# Designing a minibinder against a glutamine synthetase domain

Target, the GS beta-grasp domain of a probable glutamine synthetase from Caenorhabditis elegans: IQATYVWIDGTGENLRSKTRTFDKLPKRIEDYPIWNYDGSSTGQAKGRDSDRYLRPVAAYPDPFLGGGNKLVMCDTLDHQM

Starting binder, 89 residues: GNDDYKGYKPVEMSDMKIKKKGNVIVFATNVKFRYEGDEDPDNYILRSTIIVIKTDKKGRIVKISQIFERVYSESETDDVMDYYLKKYQ

The predicted pose of the binder on its target:
Amino acid sequence: IQATYVWIDGTGENLRSKTRTFDKLPKRIEDYPIWNYDGSSTGQAKGRDSDRYLRPVAAYPDPFLGGGNKLVMCDTLDHQM
Amino acid sequence: GNDDYKGYKPVEMSDMKIKKKGNVIVFATNVKFRYEGDEDPDNYILRSTIIVIKTDKKGRIVKISQIFERVYSESETDDVMDYYLKKYQ
Repeated sequence: IQATYVWIDGTGENLRSKTRTFDKLPKRIEDYPIWNYDGSSTGQAKGRDSDRYLRPVAAYPDPFLGGGNKLVMCDTLDHQM
Repeated sequence: GNDDYKGYKPVEMSDMKIKKKGNVIVFATNVKFRYEGDEDPDNYILRSTIIVIKTDKKGRIVKISQIFERVYSESETDDVMDYYLKKYQ
């Protein structure tokens, strides 16, 4: 089962996404794992402090992949976590 | 990219605000833009990036919209979010 994490990038203009596979999807949004990504490639960070984190805030049946797959709207967190 | 923002760079994004009414959910984040080389901390443009999601009764997405709104304060962002919550009913 695929969950596609979607977030607003550091330009404030682009939706970005990254897909991960689960054996079993979480039942509640707070049980979806926080996921790190390289903020330098999306304009949200620079240099050695480039890691950023995706915090799931809402999940929906994925309208693009269909089936049991999910689209997950995320807030972004800085490296200070 | 908005061409009206030539020379401005995004320097800060706020935490995401979420408002829901019925089958409409509105997400908003504020982005500060500063002219490159400008060192005045109070001299920036604030713009809301707004995502509207409308669902059916089963929670399936039927519409996604992305909107950019120039704002001058966080309270204005809340007013803009309330507007889109009502509009997409």

The target site combines strand residues, including Ile8, Leu15, Val57, Tyr60, Met73 and Asp75, with a loop running from Asp9 to Asn14. All structures and outcomes here are computed predictions, and none has been checked by experiment. Each mutant is made from the template, the best design so far, and every replacement is in the binder.

1. Binder Met13, on the first strand, rests against target Ile8 and Gly10. Is Met13Gln predicted to impair binding? Result: No; predicted binding is left intact, and the template stays. Gln13 hydrogen-bonds to the target's Ile8 backbone and Gln44, which may offset the lost nonpolar packing.

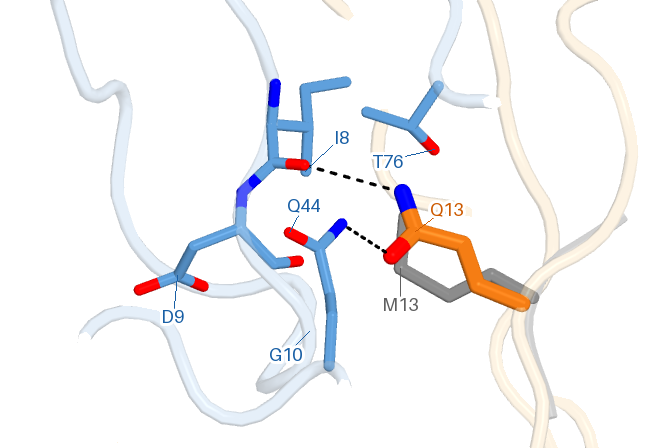
Met13Gln with target Ile8, Gly10 and Gln44, showing the old side chain in gray, the new one in orange and target residues in blue. Only one of the repeated predictions is pictured each time, with dashes for its possible hydrogen bonds; a bond that most other predictions lack is treated as absent in the text.

2. Binder Gly1 has no steady partner, strand residue Thr49 touches target Ile8 and hydrogen-bonds to the Gly12 backbone, and binder loop residue Ile61 meets target Tyr60 and Pro63. True or false: Gly1His + Thr49His + Ile61Phe would boost predicted affinity. Result: False; it drops sharply. The mutant cannot be placed reliably on the target. Histidine may be too bulky for Thr49's spot, but no replacement can be singled out.

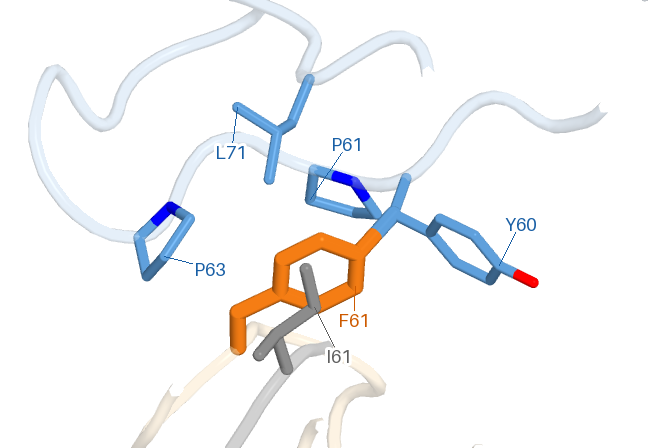
Ile61Phe with target Tyr60, Pro61, Pro63 and Leu71.

3. Gly1, at the binder's amino terminus, makes no lasting target contact. Relative to the template, is Gly1Asn predicted to bind more tightly or more loosely? Result: More loosely, as modelled. The binding position becomes uncertain, and the contacts do not explain why.

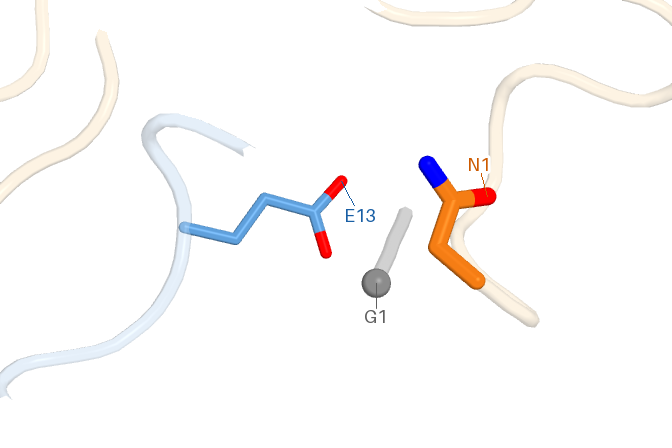
Gly1Asn with target Glu13, the old binder overlaid on the new pose.

4. Binder Phe27, on the third strand, lies against target Val57, Ala58 and Met73. Rank Phe27Leu against the template: which is expected to bind more strongly? Result: The template is predicted to be far stronger. The mutant finds no convincing placement, suggesting that the smaller leucine cannot cover this nonpolar patch as the aromatic ring does.

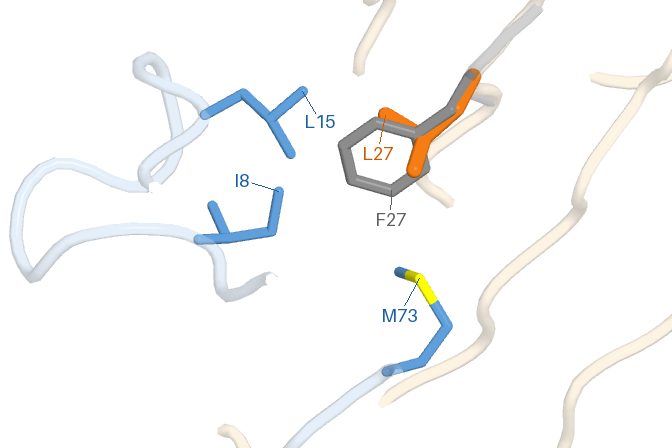
Phe27Leu with target Ile8, Leu15 and Met73, the old binder overlaid on the new pose.

5. In the binder's loops, Asn2 grazes target Glu13 and Asp15 sits near the like-charged target Asp75; Ile64, on the binder's fifth strand, has no steady partner. Determine whether predicted binding rises after Asn2Leu + Asp15Pro + Ile64Met. Result: Yes, it rises, and this mutant becomes the template. Leu2 lies against target Thr11 and Glu13, with a backbone hydrogen bond to the latter. Pro15 only brushes target Asp75, as Met64 does target Leu15 and Met73. Added packing and relief of charge repulsion may both help.

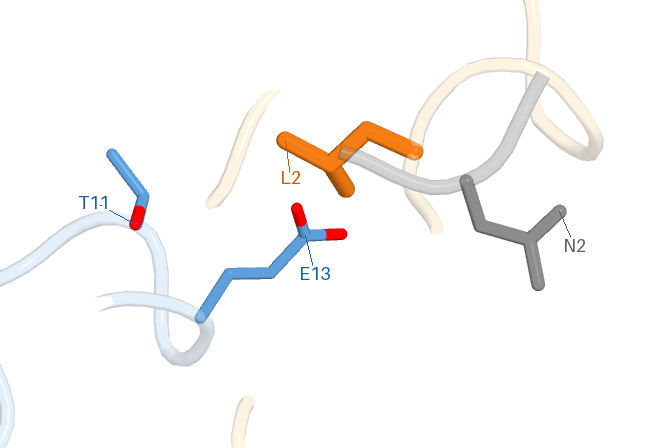
Asn2Leu with target Thr11 and Glu13.

6. In the new template, Met13 still touches target Ile8 and Gly10. Does Met13Gln impair predicted binding here? Result: No, it improves it slightly and is carried forward. Gln13 hydrogen-bonds to target Gln44 and the backbones of Ile8 and Asp9. Binder Val31 gains contact with target Thr11, while binder Arg47 loses its salt bridge to target Glu13. The Asp9 bond, absent in mutant 1, may tip the balance.

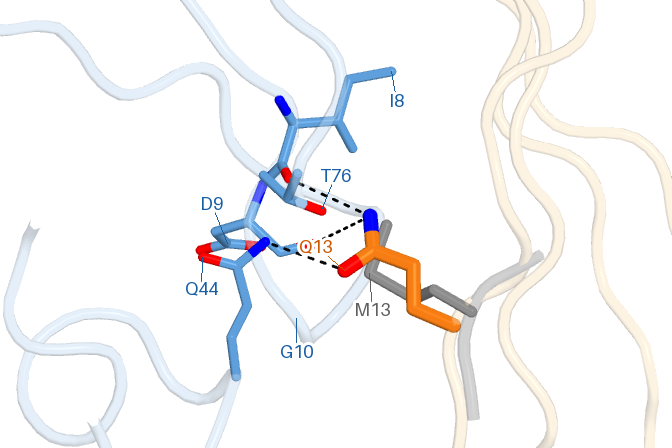
Met13Gln with target Ile8, Asp9 and Gln44.

7. Binder Met16 touches target Cys74 and Asp75, with a backbone hydrogen bond to Asp75. In another binder loop, Gly59 skims target Tyr60 and Pro61, and Arg60 leans on that proline. True or false: Met16Trp + Gly59Tyr + Arg60Leu would boost predicted affinity. Result: False; it falls steeply. No dependable complex emerges. Two large aromatic side chains may crowd these loops, or the binder may need glycine's flexibility.

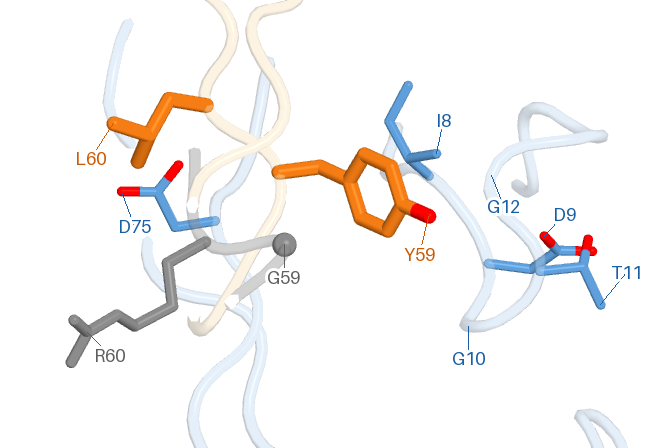
Gly59Tyr + Arg60Leu with target Ile8 to Gly12 and Asp75, the old binder overlaid on the new pose.

8. On the binder's third and fourth strands, Thr29 contacts target Ile8, and Arg47 lightly touches target Thr11 to Glu13. Is Thr29Val + Arg47Asn modelled as tighter or looser than the template? Result: Neither; predicted affinity is about the same, and the template stays. Val29, similar in shape to threonine, keeps the Ile8 contact, while Asn47 has no steady partner. Binder Leu2 and Pro10 leave target Thr11, perhaps offset by a new hydrogen bond from binder Gln13 to target Thr76.

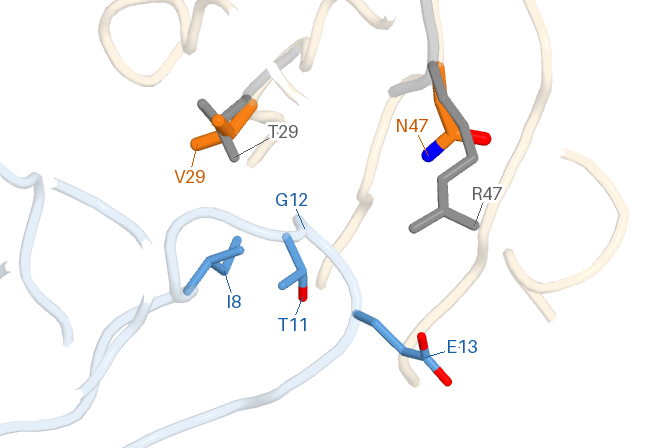
Thr29Val + Arg47Asn with target Ile8, Thr11, Gly12 and Glu13.

9. Binder Met16 holds target Cys74 and Asp75, Thr49 fits against target Ile8 and Gly12 with a hydrogen bond to the latter's backbone, and Gly59 grazes target Tyr60 and Pro61. Rank Met16Asn + Thr49Met + Gly59Val against the template: which is predicted to bind more strongly? Result: The template, by a wide computed margin. The mutant's placement is unreliable. Losing the threonine hydroxyl is a plausible cause, though either loop replacement could also contribute.

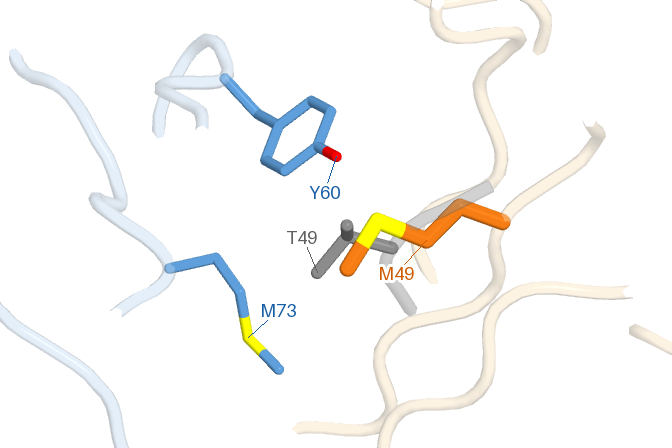
Thr49Met with target Tyr60 and Met73, the old binder overlaid on the new pose.

10. Binder Gly1 now just reaches target Glu13. Determine whether predicted binding rises after Gly1Asn. Result: No, it stays flat, and the template is kept. Asn1 makes the same marginal contact, and binder Leu2 and Ile25 lose some of theirs. The contrast with mutant 3 suggests that this replacement's effect depends on the surrounding sequence.

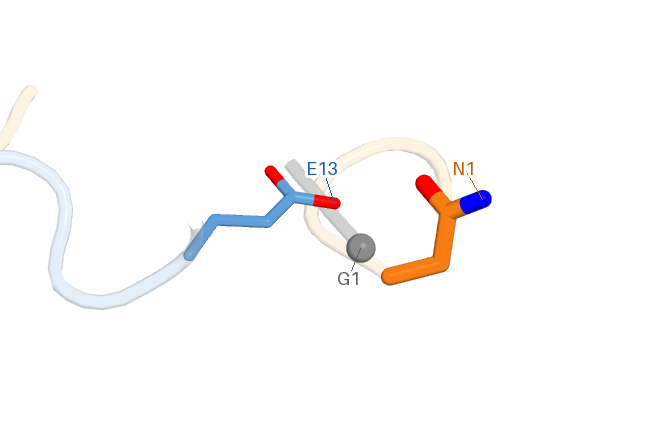
Gly1Asn with target Glu13.

11. Binder Leu2 touches target Thr11 and Glu13, Pro15 brushes target Asp75, and Thr29 meets target Ile8. Does Leu2Asn + Pro15Asp + Thr29Val impair predicted binding? Result: Yes, slightly. Asn2 touches and hydrogen-bonds to target Glu13, and Val29 keeps target Ile8, but Asp15 returns a negative charge beside target Asp75. Binder Gln13 also loses its bonds to target Ile8 and Gln44. These costs may just outweigh gains such as binder Arg47's restored salt bridge.

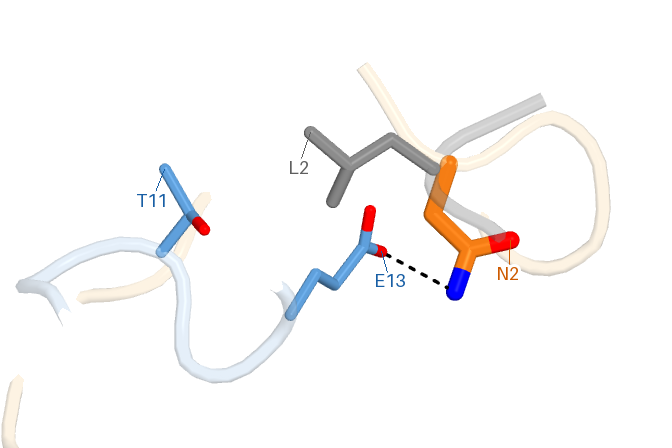
Leu2Asn with target Thr11 and Glu13.

12. Binder Gln13 hydrogen-bonds to target Ile8, Asp9 and Gln44, and Thr49 to target Gly12, while Ile53, on the fourth strand, touches target Tyr60 and Met73. True or false: Gln13Leu + Thr49Leu + Ile53Leu would boost predicted affinity. Result: False; it is far lower. No trustworthy arrangement is found. Leucine's side chain cannot form hydrogen bonds, which probably matters at 13 or 49, although the three effects cannot be separated.

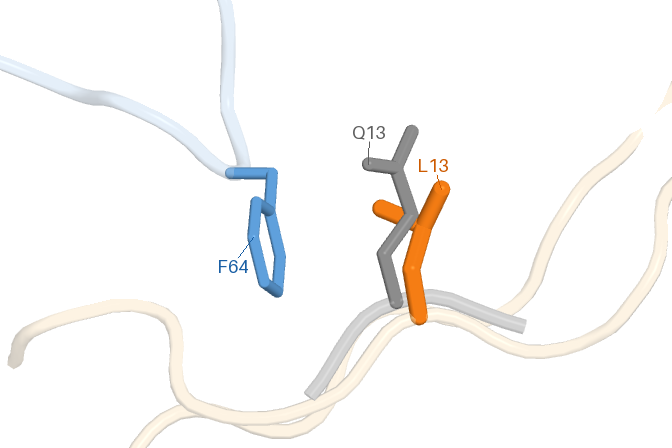
Gln13Leu with target Phe64, the old binder overlaid on the new pose.

13. On the binder's third strand, Ile25 rests on target Tyr60, and Tyr35 makes no lasting target contact. Relative to the template, is Ile25Asp + Tyr35Glu predicted to be tighter or looser? Result: Tighter, as modelled, and both replacements are carried forward. Asp25 hydrogen-bonds to target Tyr60, presumably through the tyrosine hydroxyl, while Glu35 has no steady partner. Binder Ile61 regains target Pro63, though binder Leu2 and Ile53 lose some contacts. The new bond is a likely contributor, but an indirect effect of Glu35 remains possible.

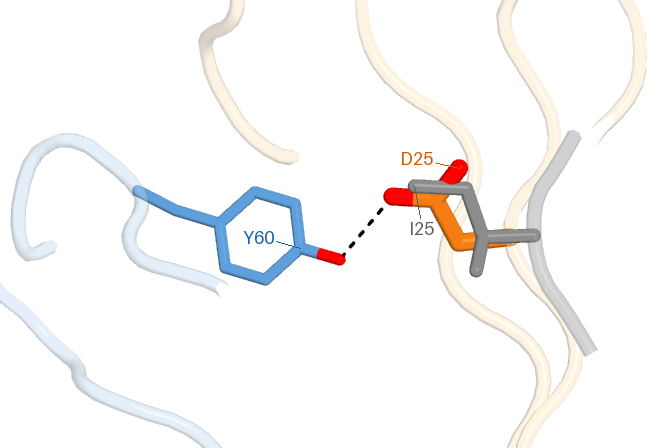
Ile25Asp with target Tyr60.

14. Binder Gln13 retains its hydrogen bonds to target Ile8, Asp9 and Gln44, and Pro15 skims target Asp75. Determine whether predicted binding rises after Gln13Val + Pro15Asp. Result: No, it falls. Val13 touches only target Gly10, Asp15 again sits near target Asp75, and binder Thr29 and Ile51 lose target Ile8. Lost hydrogen bonds and renewed repulsion could both be responsible.

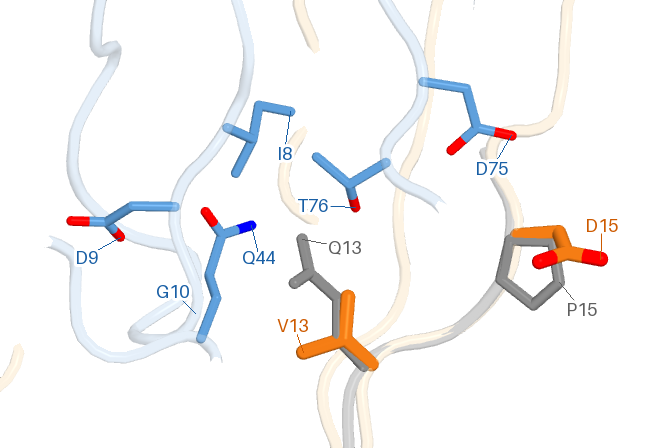
Gln13Val + Pro15Asp with target Ile8, Gly10, Gln44 and Asp75.

The best design is mutant 13, which carries Asn2Leu + Met13Gln + Asp15Pro + Ile25Asp + Tyr35Glu + Ile64Met and is predicted to bind far better than the start, with a confidently modelled interface.

Final sequence: GLDDYKGYKPVEQSPMKIKKKGNVDVFATNVKFREEGDEDPDNYILRSTIIVIKTDKKGRIVKMSQIFERVYSESETDDVMDYYLKKYQ

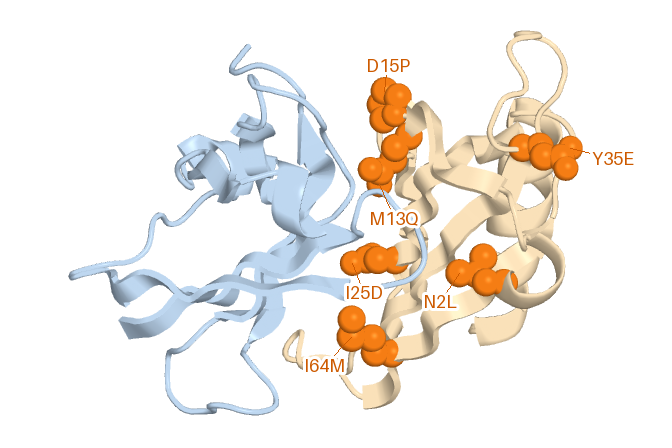
The final complex, with the target in pale blue, the binder in pale orange and side chains that differ from the start as orange spheres.

The predictions favor a binder whose strands cover the target's nonpolar surface: aromatic Phe27 over target Val57, Ala58 and Met73, aliphatic Ile18, Ile51 and Ile53 alongside it, and threonine or valine at 29 against target Ile8. From the binder's loops, Leu2, Met16 and Ile61 reach target Glu13, Asp75 and Tyr60, respectively.

They also favor polar side chains where the target offers hydrogen bonds: Gln13 and the small Thr49 along the target backbone from Ile8 to Gly12, and probably Asp25 at target Tyr60. They argue against leucine at binder position 27. Less certainly, since these came with other replacements, they argue against a negative charge at 15, larger side chains at 49, branched nonpolar ones at 13, and replacing Met16 or Gly59.